Client: How does a minibinder grip a helical surface where leucine, valine and alanine offer no side-chain hydrogen bonds, yet asparagine and glutamine lie among them? That is the problem at this site on an HTH arsR-type domain-containing protein from Alphaproteobacteria.

The target: MMQDASPMVLAANAQKASRLLKLMASEQRLMILCKLSGGEQSAGELTELVGLSQGAASQHLQKMKAEGLVDTRRDAQTIYYRLADDAARQVIDLLCNIYGK

The starting binder: SDEEEQGRLILRLAVLFVVMRLIIEEMLEQIEEQEDTEENRRIRRILRRFRRELMDLLNEFIDNADNEEELRRIRRKLRRFIRRFKREFN

Structure prediction before any mutation:
């Protein structure tokens, strides 16, 4: 083995793959992540994008933030979301390349 | 439906490609931090060969993702790639 921690690295990445698949299998969350690949967006813009109630859209955003897929920045009274996970960003970039955005 | 199945396969393959790339890059980073021994140089060469093969297969995936037969062929190649990788480093 290359290092004693190699089995832990492999196991951690397998769990990451499973978690990513589960989180990204939602149409609404995938739409949000695709939009964020082009830059940060306000919570209001993302709510309009997915066409859900404000509460339902907030649940998706909160779940993705709690899981580390997205991060927030406050500018005055507006909250902006941005991609925060490198693996998720790479998956979204790959999907966009395949589907042509 | 067939379109939904193809979409799920594309997502699964995309995640697997990204995760395998991350694993290989992390292992390459770790080996670069270790002593320059003959064993470590050999491991680095093997990892670079796997990285090159993965990237070639990823390009095939990108270029052929709209073809269901090609996606199944690429899935088989990726499964074989992962088995070889595990055998080498497990």
């Amino acid at each position: 083995m290359m290092q004693d921690a190699s089995p832990m690295v492999l196991a951690a990445n397998a769990q990451k793959a499973s978690r990513l698949l589960k989180l990204m299998a939602s149409e609404q969350r995938l739409m949000i992540l695709c939009k964020l690949s082009g830059g940060e967006q306000s919570a209001g813009e993302l709510t309009e994008l997915v066409g859900l109630s404000q509460g339902a859209a907030s649940q998706h955003l909160q779940k993705m933030k709690a899981e580390g897929l997205v991060d927030t920045r406050r500018d005055a009274q507006t909250i902006y979301y941005r991609l925060a996970d490198d693996a998720a960003r790479q998956v979204i970039d790959l999907l966009c390349n395949i589907y042509g955005k | 439906s067939d379109e939904e199945e193809q979409g799920r396969l594309i997502l699964r393959l995309a995640v697997l490609f990204v995760v395998m790339r991350l694993i290989i890059e992390e292992m390459l980073e770790q080996i670069e931090e270790q002593e320059d021994t003959e064993e470590n140089r050999r491991i680095r060469r093997i990892l670079r060969r796997f990285r090159r093969e993965l990237m070639d297969l990823l390009n095939e995936f990108i270029d052929n993702a709209d073809n269901e037969e090609e996606l199944r062929r690429i899935r088989r190649k990726l499964r074989r790639f992962i088995r070889r990788f595990k055998r080498e480093f497990n």

Consultant: The starting design lays the first of its three helices along that surface, with support from the other two. Every statement about binding here rests on computed structures and interface scores, not on experiments. Each variant is built on the running best and compared with it.

Client: What about lysine in place of Leu11 and leucine in place of Ala14, in the first helix?

Consultant: The variant ranks far lower, with no reliable bound structure. Originally, Leu11 rests against target Met24, and Ala14 against target Leu94 and Leu95. Burying a charge or crowding a tight space could each be responsible.

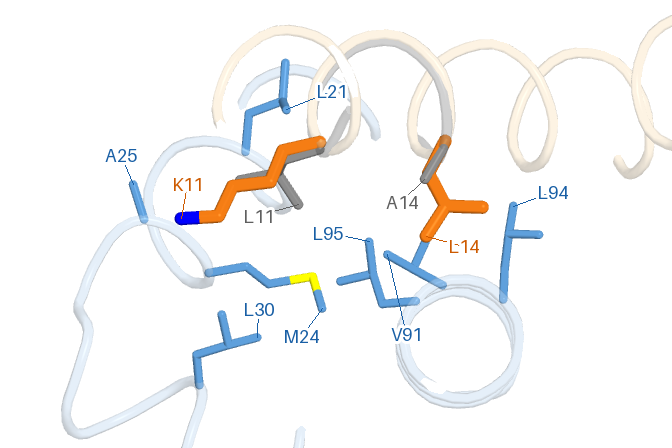
Binder Lys11 and Leu14 overlaid on the earlier pose near target Met24, Leu94 and Leu95, with old side chains gray, new ones orange and target residues blue. Only one of the repeated predictions is pictured each time, with dashes for its possible hydrogen bonds; the discussion ignores those that don't recur across predictions.

Client: And methionine in place of Leu47, in the second helix?

Consultant: It ranks about the same, so the starting design stays. Neither side chain keeps contact with the target, which probably explains the indifference.

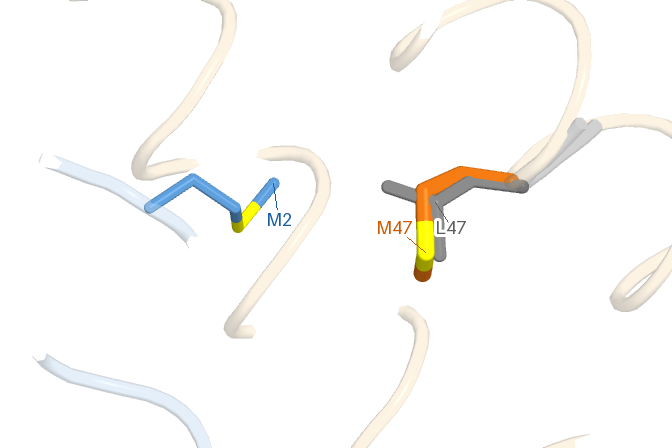
Methionine in place of binder Leu47, with target Met2.

Client: What of isoleucine in place of Leu11, lysine in place of Gln30, valine in place of Ile31 and glutamine in place of Ile62?

Consultant: Predicted binding is essentially unchanged, and none is kept. Position 11 trades target Met24 for Leu95, Lys30 only grazes the target, and Val31 meets target Met2. Gln62 retains target Leu94 and adds a backbone hydrogen bond to target Lys101. New contacts need not add up to a gain.

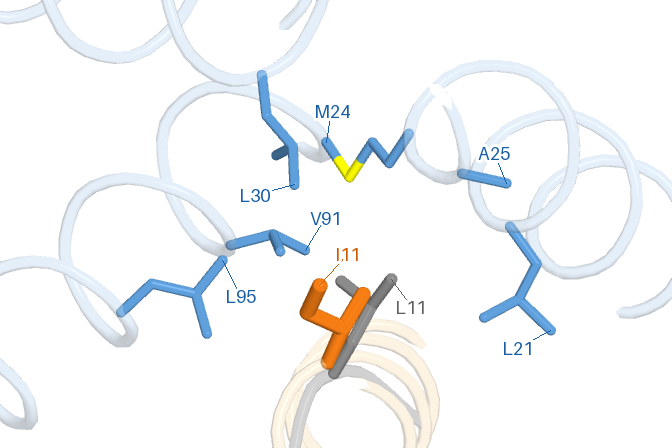
Isoleucine in place of binder Leu11, near target Met24 and Leu95.

Client: How does leucine in place of Gln30 fare, late in the first helix?

Consultant: The modelled interface improves, making this the running best. Glutamine brushes target Gln3 and Val9, and leucine likewise only brushes target Met2, Ala5 and Val9. Elsewhere, though, binder Ile23 gains target Val9, while target Ser6 gains packing from binder Met27 and a backbone hydrogen bond with binder Phe89. A nonpolar, helix-favoring residue may help this whole region settle.

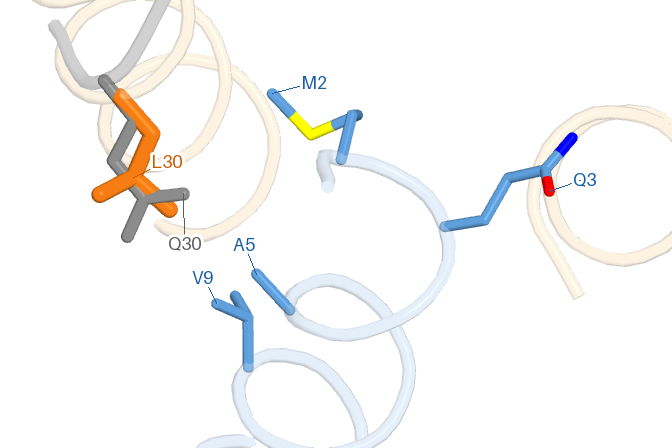
Leucine in place of binder Gln30, near target Met2, Gln3, Ala5 and Val9.

Client: What about methionine in place of Val18, glutamate in place of Arg21, valine in place of Ile62 and tyrosine in place of Phe89?

Consultant: Together they are expected to reduce affinity sharply, and no dependable pose emerges. In the running best, Val18 sits against target Gln90 and Val91, Arg21 hydrogen-bonds to that glutamine, and Ile62 and Phe89 meet target Leu94 and Ser6, respectively. Crowding at 18 or charge reversal at 21 is plausible, but neither is isolated.

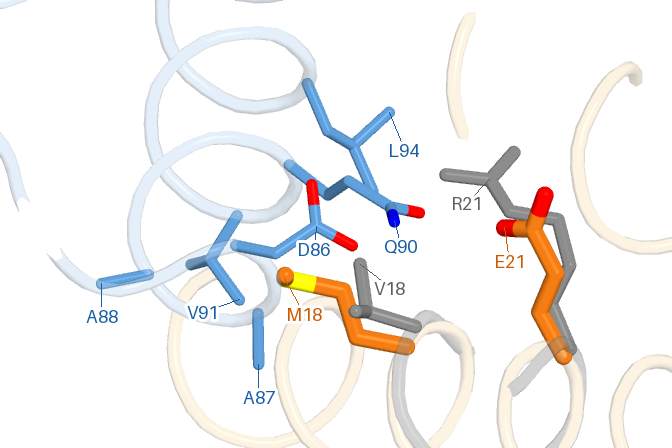
Binder Met18 and Glu21 overlaid on the earlier pose, near target Asp86, Gln90 and Val91.

Client: And arginine in place of Glu69, in the third helix?

Consultant: The ranking holds level, and Glu69 stays. Neither residue engages the target, so the reversed charge is probably too remote to matter. Binder Met27 loses target Ser6 without evident cost.

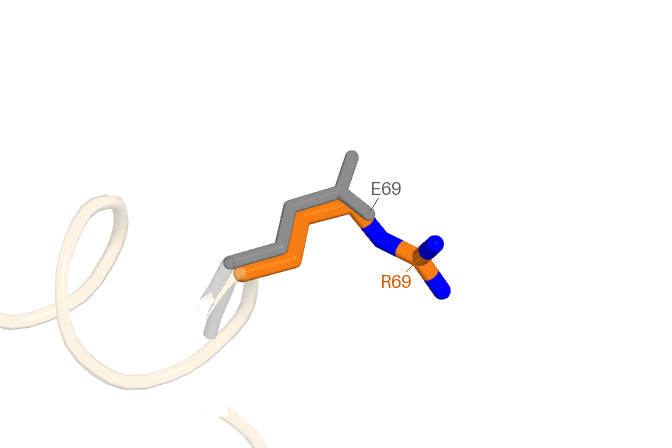
Arginine in place of binder Glu69, with no target residue close enough to draw.

Client: What happens with isoleucine in place of Phe61 and aspartate in place of Ile62?

Consultant: The modelled interface deteriorates severely, leaving the binder's placement uncertain. Both original second-helix residues cover target Leu94, and Phe61 also reaches target Ile98. Removing the ring while setting a carboxylate beside those hydrocarbons likely spoils that cover.

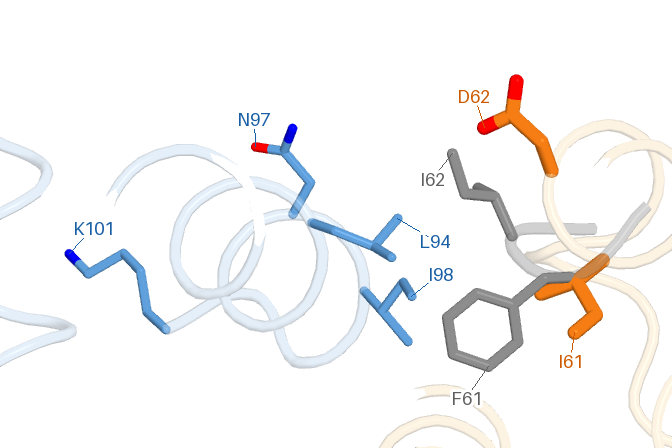
Binder Ile61 and Asp62, with target Leu94, Asn97, Ile98 and Lys101.

Client: How about lysine in place of Val19, alanine in place of Leu22, isoleucine in place of Phe61 and asparagine in place of Asp63?

Consultant: This variant is far inferior by the score and has no trustworthy pose. Val19 ordinarily fits against target Asn13 and Ala17, and Leu22 against target Ala87, while Asp63 has no steady partner. Lysine may be hard to accommodate, and alanine may leave a gap. Ile61 appears in another large loss, though again in company.

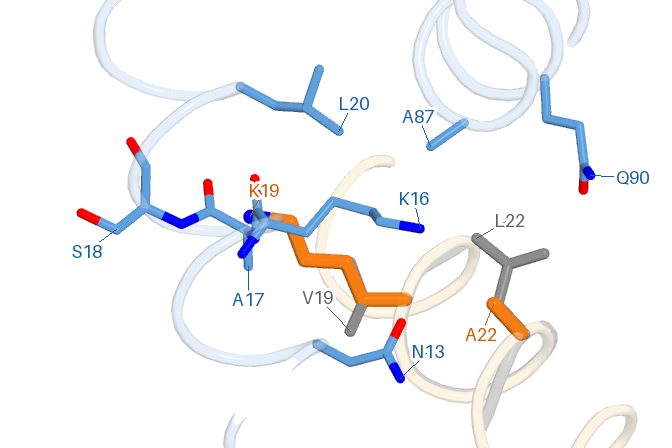
Binder Lys19 and Ala22 overlaid on the earlier pose, near target Asn13, Ala17 and Ala87.

Client: And phenylalanine in place of Leu11, glutamate in place of Arg21, methionine in place of Glu26 and leucine in place of Ile31?

Consultant: The set is predicted to weaken binding greatly, with no convincing complex. The original residues meet target Met24, Gln90, Val9 and Met2, respectively, so contacts all along the first helix are at stake. The ring may be too bulky at 11, and Glu21 is again a suspect.

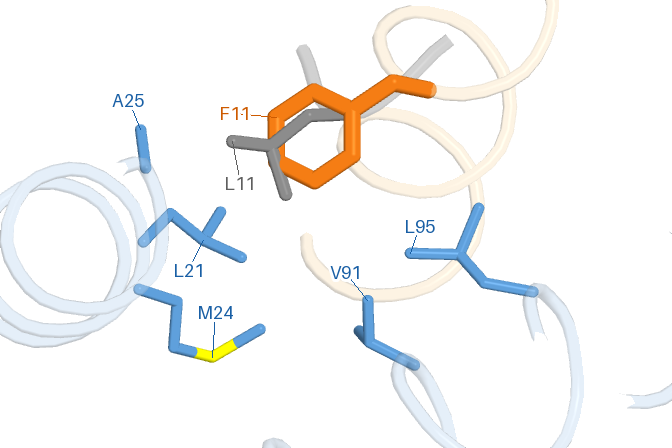
Phenylalanine in place of binder Leu11, near target Leu21, Met24 and Leu95.

Client: What does lysine in place of Arg21 do?

Consultant: Expected affinity hardly moves, so arginine stays. Lysine preserves the hydrogen bond to target Gln90, suggesting that either long, positive donor serves.

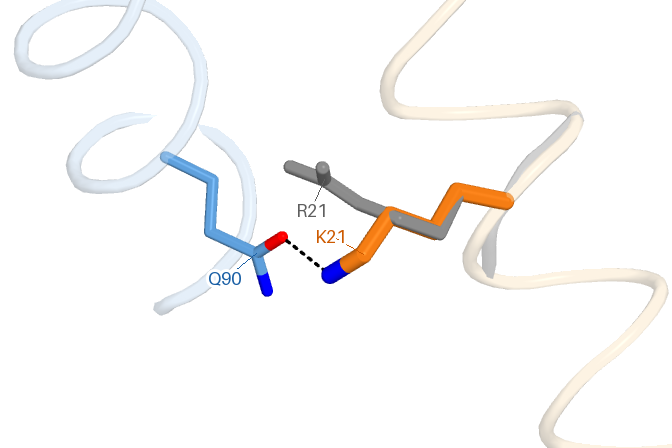
Lysine in place of binder Arg21, beside target Gln90.

Client: What about leucine in place of Met27 and serine in place of Asn90, at the binder's tail?

Consultant: The pair ranks higher and joins the running best. Met27 lies against target Met2 and Ser6, whereas Leu27 lies against target Ser6 and Val9. Ser90 skims target Pro7 and Leu10, where asparagine has no lasting contact, and binder Leu11 gains target Ala25. Branched leucine may fit the valine better, but the credit belongs to the pair.

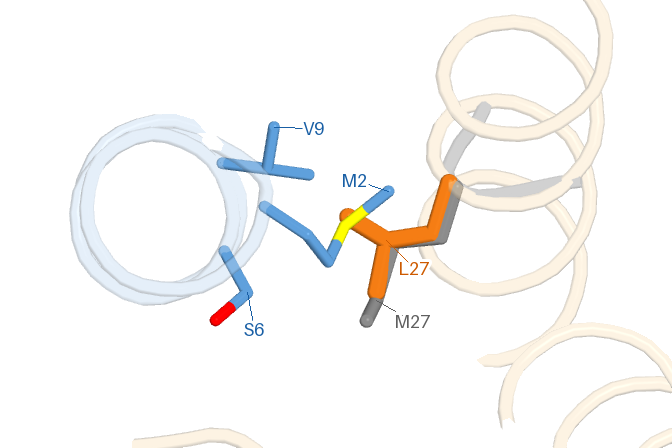
Leucine in place of binder Met27, near target Met2, Ser6 and Val9.

Client: And leucine in place of Phe85, in the third helix?

Consultant: It is comparable by the score, and Phe85 stays. The smaller residue scarcely reaches target Leu10, which the ring covers. Target Met2 gains binder Leu27 and Phe89 but loses binder Ile43, so the shifts may offset one another.

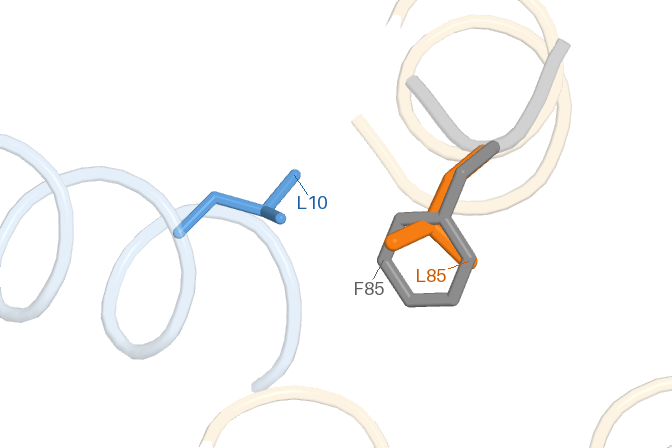
Leucine in place of binder Phe85, beside target Leu10.

Client: How does leucine in place of Ile23 fare?

Consultant: It is predicted to weaken binding and is dropped. Both isomers touch target Val9, Leu10 and Asn13, but with leucine, binder Glu26 and Leu27 lose target Val9, and Leu27 also loses target Ser6. Moving the branch outward may disturb the next helical turn's fit.

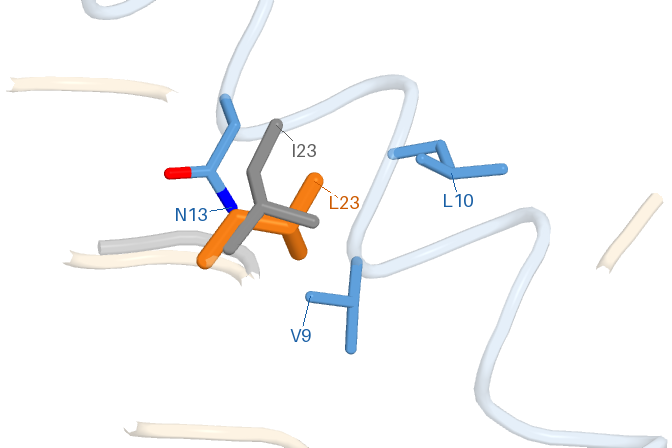
Leucine in place of binder Ile23, near target Val9, Leu10 and Asn13.

Client: What of isoleucine in place of Leu22, serine in place of Ile23, glutamate in place of Gln34 and alanine in place of Asp63?

Consultant: These are expected to enhance affinity, and all enter the running best. Ile22 keeps target Ala87 and adds target Gln90. Ser23 exchanges nonpolar packing for a hydrogen bond to target Asn13, which binder Glu26 now also bonds. Loop residue 34 loosens against target Met1, and position 63 loses a faint contact with target Lys101. Satisfying the asparagine's amide is an attractive explanation, though no substitution is isolated.

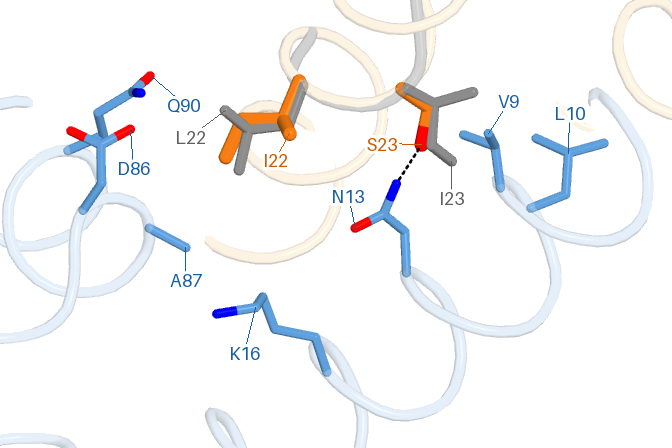
Binder Ile22 and Ser23, near target Asn13, Ala87 and Gln90.

Client: And isoleucine in place of Phe17 with valine in place of Leu71?

Consultant: The modelled interface is about as good, and neither is kept. Isoleucine gives up a glancing contact with target Leu94, while position 71 stays off the target. Both seem peripheral.

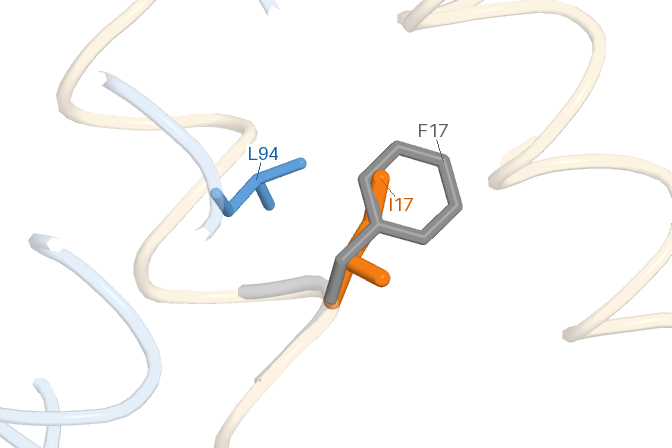
Isoleucine in place of binder Phe17, with target Leu94.

Client: What about threonine in place of Ile10, glycine in place of Ala14, aspartate in place of Glu34 and tyrosine in place of Phe61?

Consultant: That variant ranks much lower and cannot be placed with confidence. Ile10, Ala14 and Phe61 together cover target Leu94, Leu95, Ile98 and Tyr99, while Glu34 is marginal. Hydroxyls may be costly to bury there, and glycine may loosen the helix.

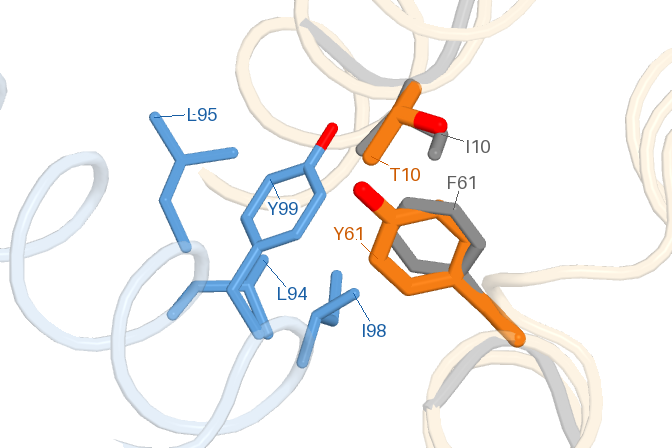
Binder Tyr61 and Thr10 overlaid on the earlier pose, near target Leu94, Leu95, Ile98 and Tyr99.

Client: Which design is best overall?

Consultant: The one carrying Ile22, Ser23, Leu27, Leu30, Glu34, Ala63 and Ser90. It ranks far above the start, with a confidently predicted interface.

Its sequence: SDEEEQGRLILRLAVLFVVMRISIEELLELIEEEEDTEENRRIRRILRRFRRELMDLLNEFIANADNEEELRRIRRKLRRFIRRFKREFS

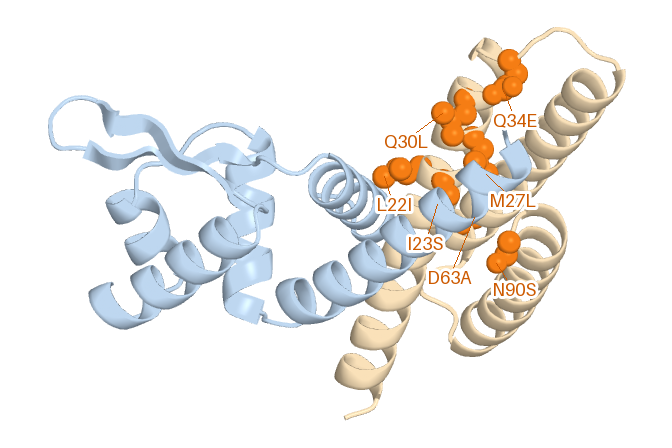
The final complex, with the target pale blue, the binder pale orange and side chains that differ from the start as orange spheres.

Client: So what does this target want from a binder?

Consultant: The predictions favor a nonpolar stripe on the first helix: Ile10, Leu11, a small Ala14, and valines at 15, 18 and 19. Binder Leu58, Phe61 and Ile62 complete the cover around target Leu94, although glutamine is tolerated at 62 in one combination. Further along the first helix, they favor isoleucine at 22 and leucines at 27 and 30, with only Leu30 supported by a lone substitution.

They also favor partners for the target's amides: arginine or lysine at binder 21 for Gln90, and binder Ser23 and Glu26 for Asn13. They disfavor leucine at 23. Charges at 11, 19 or 62, glutamate at 21, and replacements for Ala14 or Phe61 all accompany large predicted losses, so they are worth avoiding, even though that evidence comes only from combined substitutions.